Our target is a DUF6287 domain-containing protein from Streptococcus. The site we are looking at combines several strands, which carry some hydrophobic side chains, with neighbouring loops rich in polar residues. The binder is an antibody Fv, and residues are numbered sequentially along each chain shown. All structures and binding effects here are computed predictions, with no experimental measurements behind them.

Here is the target sequence, which may be a single domain of the protein: MDISAIQNGDFSSVAGTWRNPTGIEFTFDKNGLVSDHSKISIEYAREIDHYLKASSVSKDGGAGAAIAFLPAGIPITMSVTSSSDNGYTDPSDTTQDRLWFGQQLINGHTDGFFYKVE

And here is the starting design: VH: QVQLQQSGPRLVRPSQTLSLTCAISGDSVNSQLTLWSWIRQSPSRGLEWLGRTLPFPDRSNDYAVSVKSRITVNPDTSRNQFTLQLNSVTPEDTALYYCARKSIGASGLDIWGQGTLVTVSS VL: QSALTQPASVSGSPGQSITISCTGTSSNIGKYNYVSWYQQHPDKAPKVLLYEVSLRPSGVSSRFSGSKSGNTASLTISGLQAEDQADYHCSSYAGSGVMVFGGGTKLTVL

A model of the two together, with the target as the first chain:
């Protein structure tokens, strides 16, 4: 996963299909999210604690979500939502690259994390 | 302040299509990572998950095996609602029907409609 | 014919702890950590108590706790109160985007 390239609009390092533990899937190509209804916005993307935060936005005017691009070995932190909640521990498999989607982090909650499917 | 308000017929004849509507206030049917679901409840079978629609990535649907051949769940952006259609109903489809919301990365089915009792009878 | 098996009823006295079981298979509860519990009072819609086995939404009392071992999930209610008298439903992710429910348990507070 190359978060600098992603921040500049090159999604090649995350191209492929990603799945959460309950079978929800997303697909990326080099240009971003493959979807008729949603896109990744990098307009305000920023690096936080060695991972990249961006936004997933609806093309149809619905509420968006935060997305985090999490390289292997890099835990997600409460900084992703600007929360002051101390004691959060990343519950995901940090030995892998992950994506996280959501509105806030909840201790122990895992279905917001997506892993690449080969 | 998210609320789900259900509407639809209370009586449907066998072999017809059951159609129910769930209107959403305080949220959008197009919200990211949100599953819009239908569940029914009968005294003999309890709660039965029927299916859901997901606007992300491309408005995918999943349905229970028991109804998969007869069910459709659709979002309606213009009216901020989602619908259930269940074809070819029989008296065994008599139940209290609920719509409900589930957000990925949040909680289980956290917001439920008030329920619509549907009787399938001639 | 529920996909998950719950006892039909349980009872307890105020102040006691009770446990409600939910037994599935190695294809649902045994495979996934996506068990939820719902409380349902008469004539009302279900209300989520727990998700992902043991997580409580904001506003749910810490008297409600959850666990799982093998193919069985458990809901424990400590400090039983009269208002806890209700039906309790478990659910689990069952693969391929499908969710299943248990048959429900009626809790009577004596």
């Amino acid at each position: 996963m190359d978060i600098s390239a992603i921040q500049n609009g090159d999604f090649s390092s995350v191209a492929g299909t990603w799945r959460n533990p309950t079978g929800i899937e997303f697909t990326f190509d080099k240009n971003g999210l493959v979807s008729d209804h949603s896109k990744i916005s990098i307009e305000y993307a920023r690096e936080i604690d060695h991972y990249l935060k961006a936004s997933s936005v609806s093309k149809d005017g619905g509420a968006g979500a935060a997305i985090a691009f999490l390289p292997a070995g890099i835990p997600i932190t409460m900084s992703v939502t600007s929360s002051s909640d101390n004691g959060y521990t990343d519950p995901s498999d940090t030995t892998q690259d992950r994506l996280w989607f959501g509105q806030q982090l909840i201790n122990g909650h895992t279905d917001g994390f997506f892993y690449k499917v080969e | 302040q998210v609320q789900l308000q259900q509407s639809g017929p209370r009586l449907v004849r066998p072999s017809q299509t059951l159609s129910l509507t769930c209107a959403i206030s305080g949220d959008s049917v197009n919200s990211q990572l949100t599953l819009w679901s239908w569940i029914r409840q009968s005294p003999s079978r309890g709660l039965e998950w029927l299916g859901r629609t997901l606007p992300f990535p491309d408005r995918s649907n999943d349905y229970a095996v028991s109804v998969k051949s007869r069910i459709t769940v659709n979002p309606d952006t213009s009216r901020n609602q989602f619908t259930l259609q269940l074809n070819s109903v029989t008296p065994e489809d008599t139940a209290l029907y609920y719509c409900a919301r589930k957000s990925i990365g949040a909680s289980g089915l956290d917001i439920w409609g008030q329920g619509t009792l549907v009787t399938v009878s001639s | 014919q529920s996909a998950l098996t719950q006892p039909a009823s349980v009872s307890g006295s105020p102040g006691q702890s009770i446990t409600i079981s939910c037994t599935g298979t190695s294809s649902n509860i045994g495979k996934y950590n996506y068990v939820s519990w719902y409380q349902q009072h008469p004539d009302k819609a279900p209300k989520v108590l727990l998700y992902e086995v043991s997580l409580r939404p904001s506003g749910v009392s810490s008297r409600f706790s959850g666990s799982k071992s093998g193919n069985t999930a458990s809901l424990t209610i400590s400090g039983l109160q009269a208002e806890d008298q209700a039906d309790y439903h478990c659910s689990s992710y069952a693969g391929s985007g499908v969710m299943v429910f248990g048959g429900g348990t009626k809790l009577t507070v004596l």

In the starting model, heavy-chain CDR-H1 and CDR-H2 lie against the strands, around target I24, F26, S56 and F101. CDR-H3 and the light chain share the loop that carries target H109, T110 and D111, and the light chain also reaches target P21 and T22. Each substitution is made on the current lead and compared with it.

We begin with heavy-chain F56H, in CDR-H2, which is predicted to weaken binding greatly. The phenylalanine rests against target S38. With histidine, the complex cannot be modelled reliably, so we cannot say which contacts change. One possibility is that a smaller, more polar ring is a poor match for the hydrophobic residues nearby. The starting design remains the current lead.

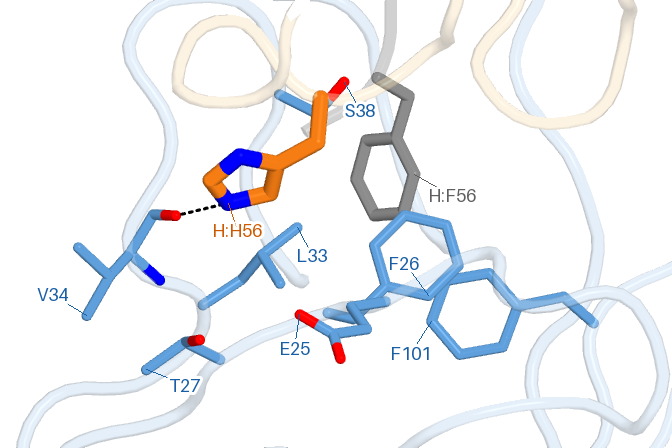
Heavy-chain F56H, with the old side chain in gray, the new one in orange, and target residues including F26, L33, S38 and F101 in blue. The close-ups each come from a single predicted structure, whose polar contacts are dashed; a bond that most other predictions lack is treated as absent in the text.

The second trial, heavy-chain Q32M in CDR-H1, leaves predicted binding about the same. Glutamine hydrogen-bonds to target S38 and S56, touches G64 and A65, and makes a backbone-to-backbone hydrogen bond with A63. Methionine gives up those bonds and lies against target S56 and F101. The new nonpolar contact may make up for the lost polar ones. We keep glutamine.

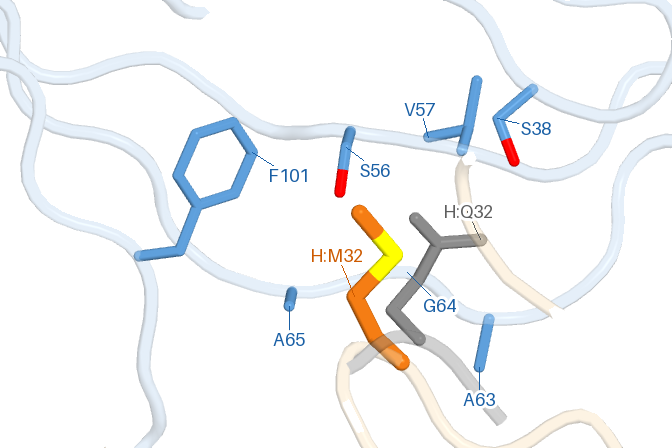
Heavy-chain Q32M among target S38, S56, A63 and F101.

Next comes heavy-chain R59W, in CDR-H2, and it is predicted to strengthen binding greatly. Arginine only grazes target H37, whereas tryptophan packs against it. Next door, heavy-chain D58 gains a hydrogen bond to the backbone of that same histidine. A broad, rigid indole probably offers the histidine a better surface than a flexible arginine does, and it may help position the loop as well. This variant becomes the current lead.

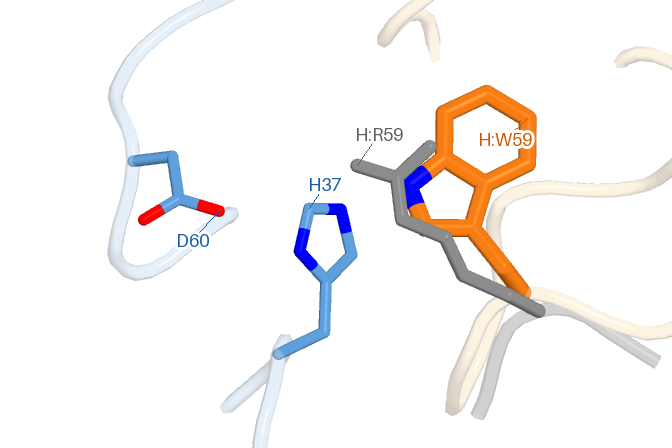
Heavy-chain R59W with target H37 and D60.

In CDR-H3, heavy-chain G105K is predicted to weaken binding. The glycine backbone hydrogen-bonds to target H109 and D111. Lysine loses those bonds and merely brushes target Q103 and I106. Elsewhere, heavy-chain Q32 picks up contact with target S58, and light-chain E52 is no longer close to the like charge of target D111, but these changes evidently do not compensate. Making room for the long side chain may pull the backbone away from its partners. Glycine stays.

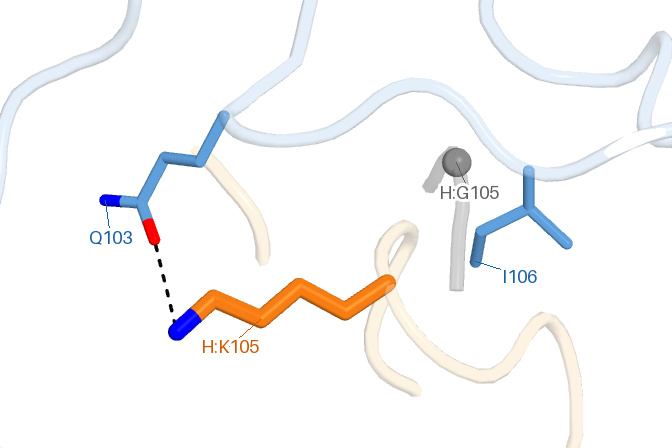
Heavy-chain G105K near target Q103 and I106, with the old binder superimposed on the new pose.

The fifth trial is heavy-chain F56M, and the prediction is that it weakens binding. In the current lead, phenylalanine sits against target F26, L33, S38 and F101, a mostly hydrophobic patch. Methionine still reaches target F26 and F101 but loses L33 and S38, and heavy-chain P57 also loses touch with target L33. Taken with the histidine result, this suggests that the patch needs both nonpolar character and the breadth of a phenyl ring. We retain phenylalanine.

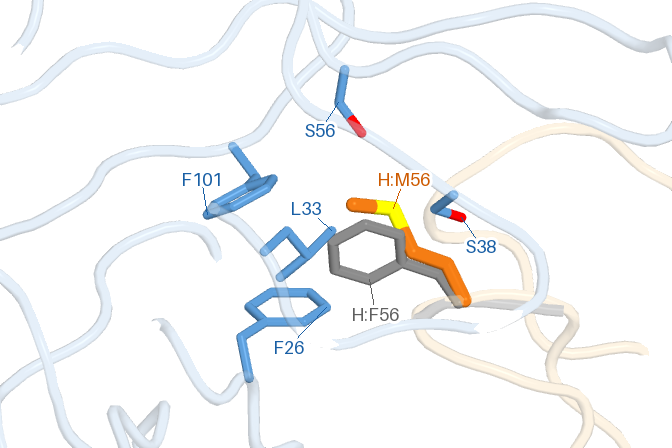
Heavy-chain F56M beside target F26, L33, S38 and F101.

Turning to the light-chain framework, Y51R makes little difference to predicted binding. Tyrosine lies against target H109, and so does arginine, perhaps because its flat guanidinium group can stand in for a ring. Heavy-chain A106 loses its backbone hydrogen bond to target H109, with no evident net cost. The current lead is unchanged.

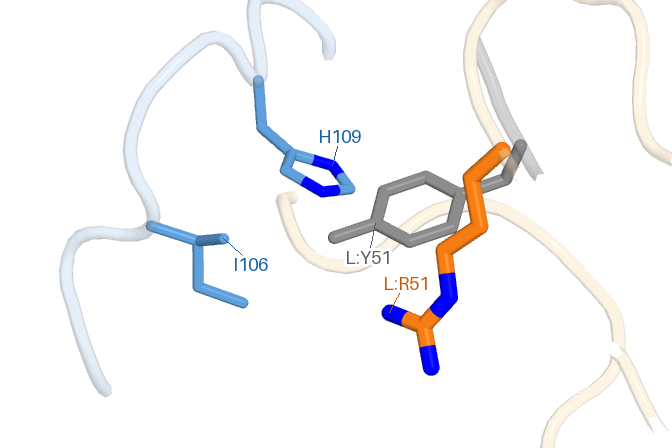
Light-chain Y51R with target I106 and H109.

Back in CDR-H2, heavy-chain D58K is predicted to weaken binding sharply. The aspartate sits close to target D36, so on charge alone you might expect lysine to help. But aspartate also touches and hydrogen-bonds to target S35, and it bonds to the backbone of target D36 and H37. Lysine keeps only a glancing contact with target S35 and H37. The likely explanation is that a short carboxylate can accept hydrogen bonds from this loop, while a long, positively charged donor cannot. Aspartate stays.

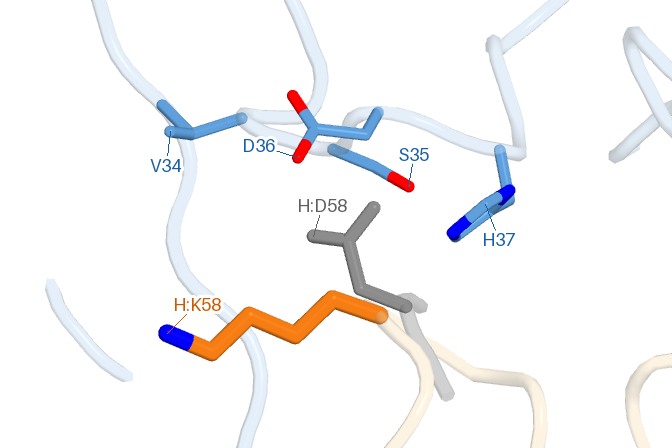
Heavy-chain D58K alongside target V34, S35, D36 and H37.

In the eighth trial, heavy-chain Q32F is predicted to weaken binding. Glutamine in the current lead hydrogen-bonds to target S38, S56 and the backbone of V57. Phenylalanine contacts target S56, A65 and F101 but makes none of those bonds. Since methionine also gives up hydrogen bonds here, at no apparent cost, the bulk and rigidity of the ring are the more probable cause. We set it aside.

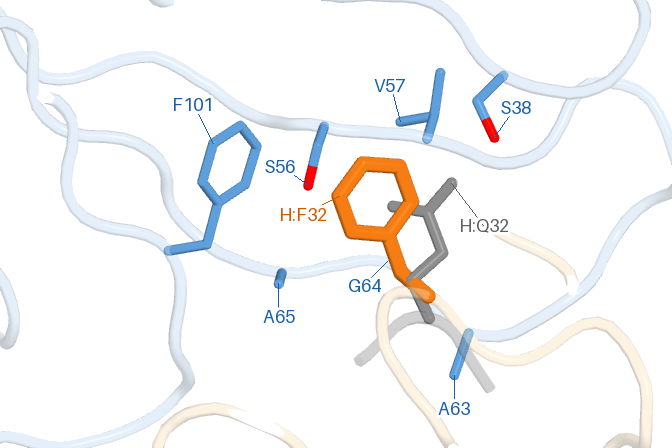
Heavy-chain Q32F with target S38, S56, V57, A65 and F101.

At the same position we try heavy-chain Q32W, which also weakens predicted binding. Tryptophan spreads across target S38, S56, G64 and F101, while glutamine's hydrogen bonds and its contact with target V57 disappear. A large ring can touch plenty of surface and still, it seems, fit less well than a slender chain. Glutamine remains.

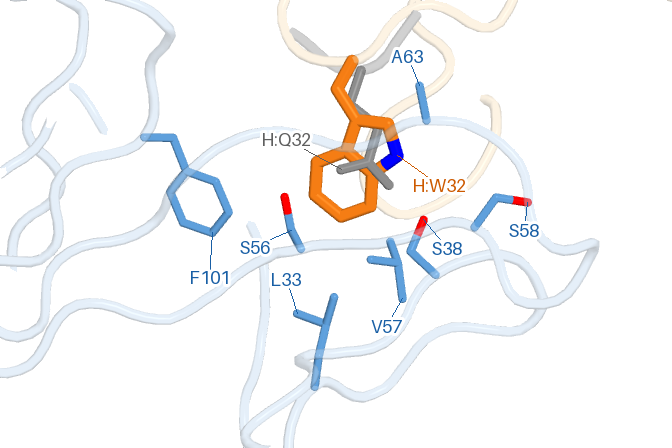
Heavy-chain Q32W among target S38, S56, V57 and F101.

Now to CDR-L3, where light-chain M99W is predicted to strengthen binding. Methionine has no consistent contact with the target. Tryptophan reaches target T22, which light-chain Y34 and Y93 already touch. The larger side chain plausibly extends the aromatic surface around this threonine, and the gain comes even though light-chain L55 loses contact with target G108. We carry light-chain M99W forward together with heavy-chain R59W.

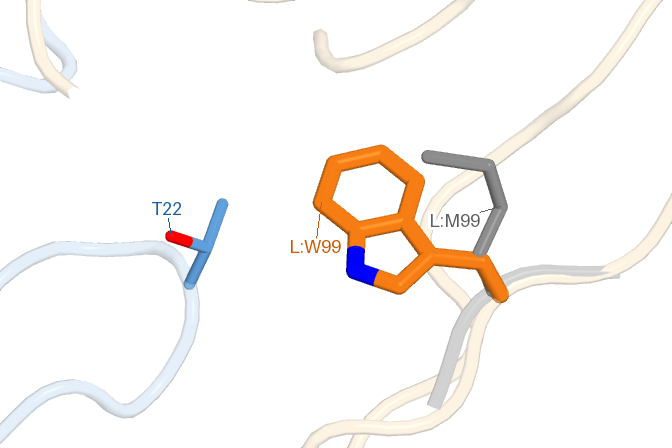
Light-chain M99W and target T22.

With light-chain P57A, in CDR-L2, predicted binding is essentially unchanged. Neither proline nor alanine makes a lasting contact with the target. Light-chain L55 regains its contact with target G108, but that brings no clear benefit, and the substitution is not adopted.

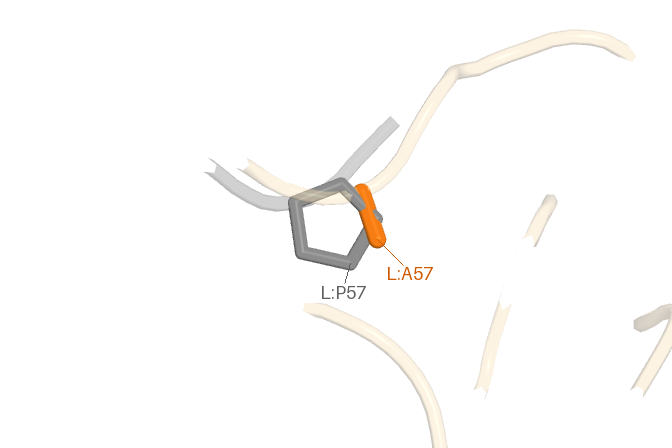
Light-chain P57A, with no target residue near enough to be drawn.

The twelfth trial, heavy-chain Q32Y, is predicted to weaken binding. Tyrosine stays against target S56 and V57 and hydrogen-bonds to the backbone of V57 and S58, while heavy-chain D58 gains contact with target D36. What is lost is glutamine's hydrogen bonding to target S38 and S56, along with the backbone bond to A63 present in the current lead. So even a ring that can hydrogen-bond falls short, which again points to shape. We keep the current lead.

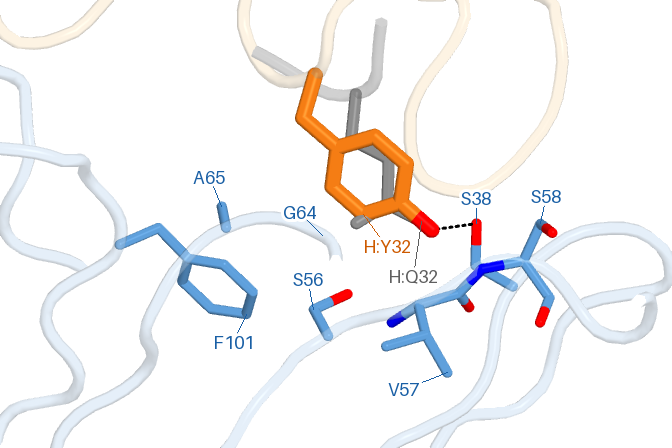
Heavy-chain Q32Y near target S38, S56, V57 and S58.

Light-chain L55H, in CDR-L2, has no appreciable effect on predicted binding. Leucine leans on target H109, whereas histidine leans on the adjacent G108, and light-chain E52 loses its hydrogen bond to target H109. This part of the interface appears to tolerate some reshuffling. Leucine stays.

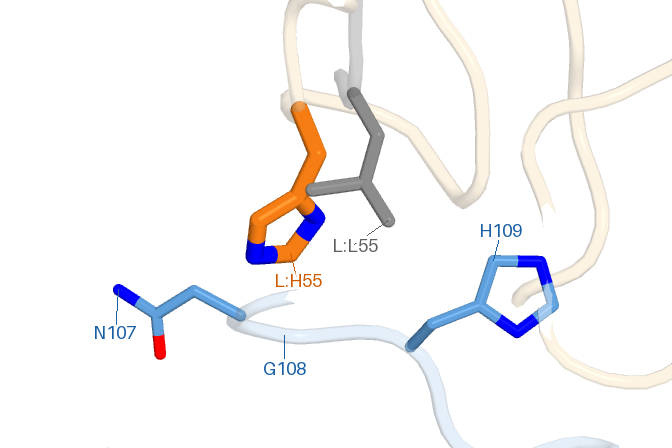
Light-chain L55H beside target N107, G108 and H109.

We return to the framework with light-chain Y51S, which is predicted to strengthen binding. Tyrosine packs against target H109, and serine hardly reaches it. Light-chain E52 also loses its hydrogen bond to that histidine, while light-chain L55 gains contact with target G108. These contacts do not readily explain the result. Perhaps a small side chain gives the target loop room to settle, which neither tyrosine nor arginine would, but that is conjecture. The substitution joins the current lead.

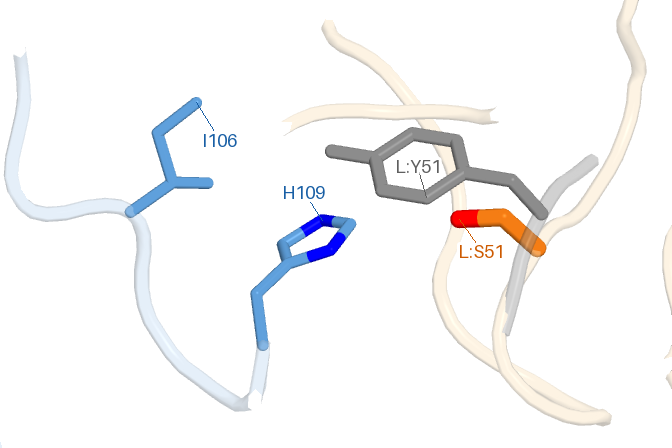
Light-chain Y51S with target I106 and H109.

On this background, heavy-chain Q32M once more leaves predicted binding about level. Glutamine's hydrogen bonds to target S38, S56 and the V57 backbone give way to methionine packing along target S56, V57, S58 and G64. Heavy-chain L33 also gains contact with target Q103. This supports the idea that a flexible, unbranched side chain of about this length can serve through either polar or nonpolar contacts. Glutamine is retained.

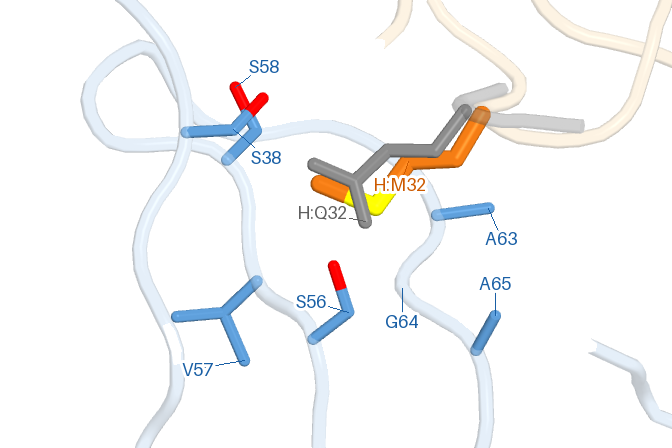
Heavy-chain Q32M among target S38, S56, V57, S58 and G64.

The sixteenth trial is heavy-chain K102D, in CDR-H3, and it is predicted to weaken binding by a wide margin. Lysine forms a salt bridge with target D111, while aspartate finds no stable partner on the target. A new contact between heavy-chain Q32 and target G64 does not rescue it. The loss of the salt bridge is the likely cause, possibly made worse by putting another negative charge in the neighbourhood of target D111. Lysine stays.

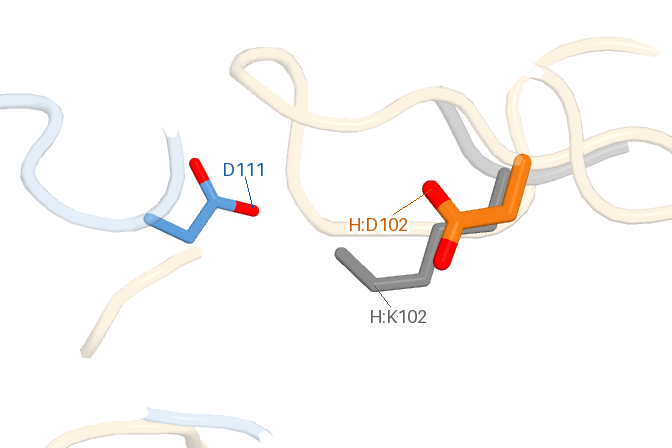
Heavy-chain K102D and target D111.

Also in CDR-H3, heavy-chain G105N leaves predicted binding much as it is. Asparagine preserves glycine's backbone hydrogen bond to target D111, touches target W100, and adds hydrogen bonds to the backbone of target F101 and G112. Those additions bring no net gain, perhaps because burying an amide costs its bonds to water. The comparison with lysine suggests that a side chain is acceptable here provided the backbone bond to target D111 survives. We keep glycine.

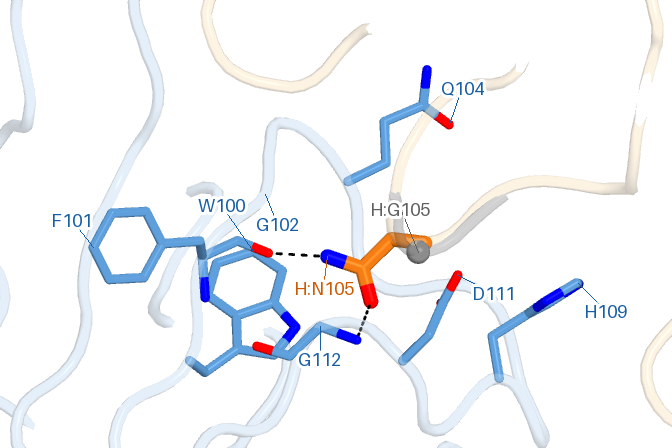
Heavy-chain G105N with target W100, F101, D111 and G112.

The best design overall therefore carries heavy-chain R59W and light-chain Y51S/M99W. It is predicted to bind far more strongly than the starting design, and its interface is modelled with confidence.

Here is its sequence: VH: QVQLQQSGPRLVRPSQTLSLTCAISGDSVNSQLTLWSWIRQSPSRGLEWLGRTLPFPDWSNDYAVSVKSRITVNPDTSRNQFTLQLNSVTPEDTALYYCARKSIGASGLDIWGQGTLVTVSS VL: QSALTQPASVSGSPGQSITISCTGTSSNIGKYNYVSWYQQHPDKAPKVLLSEVSLRPSGVSSRFSGSKSGNTASLTISGLQAEDQADYHCSSYAGSGVWVFGGGTKLTVL

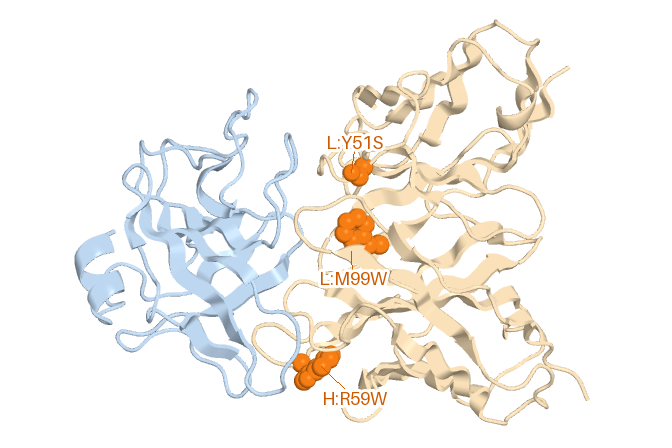
The whole final complex, with the target in pale blue, the binder in pale orange, and the side chains that differ from the start as orange spheres.

So what does this target want from a binder? In CDR-H2, the predictions favor a phenyl ring at heavy-chain 56 for the patch of target F26, L33 and F101, a short hydrogen-bond acceptor such as aspartate at heavy-chain 58 for the target loop from S35 to H37, and tryptophan at heavy-chain 59 against target H37. In CDR-H3, they favor a positive charge at heavy-chain 102 to pair with target D111, and glycine or asparagine at heavy-chain 105, keeping the backbone bonded to that same aspartate. At heavy-chain 32, facing target S56, they favor a slim, flexible side chain, either glutamine or methionine.

On the light chain, the predictions favor tryptophan at 99, against target T22, and a small serine at 51, although the reason for the serine is uncertain. Light-chain 55 and 57 are indifferent to the substitutions tried. What the predictions tell us to avoid all lies on the heavy chain: aromatic rings at 32, histidine or methionine at 56, lysine at 105, and charge reversal at either 58 or 102.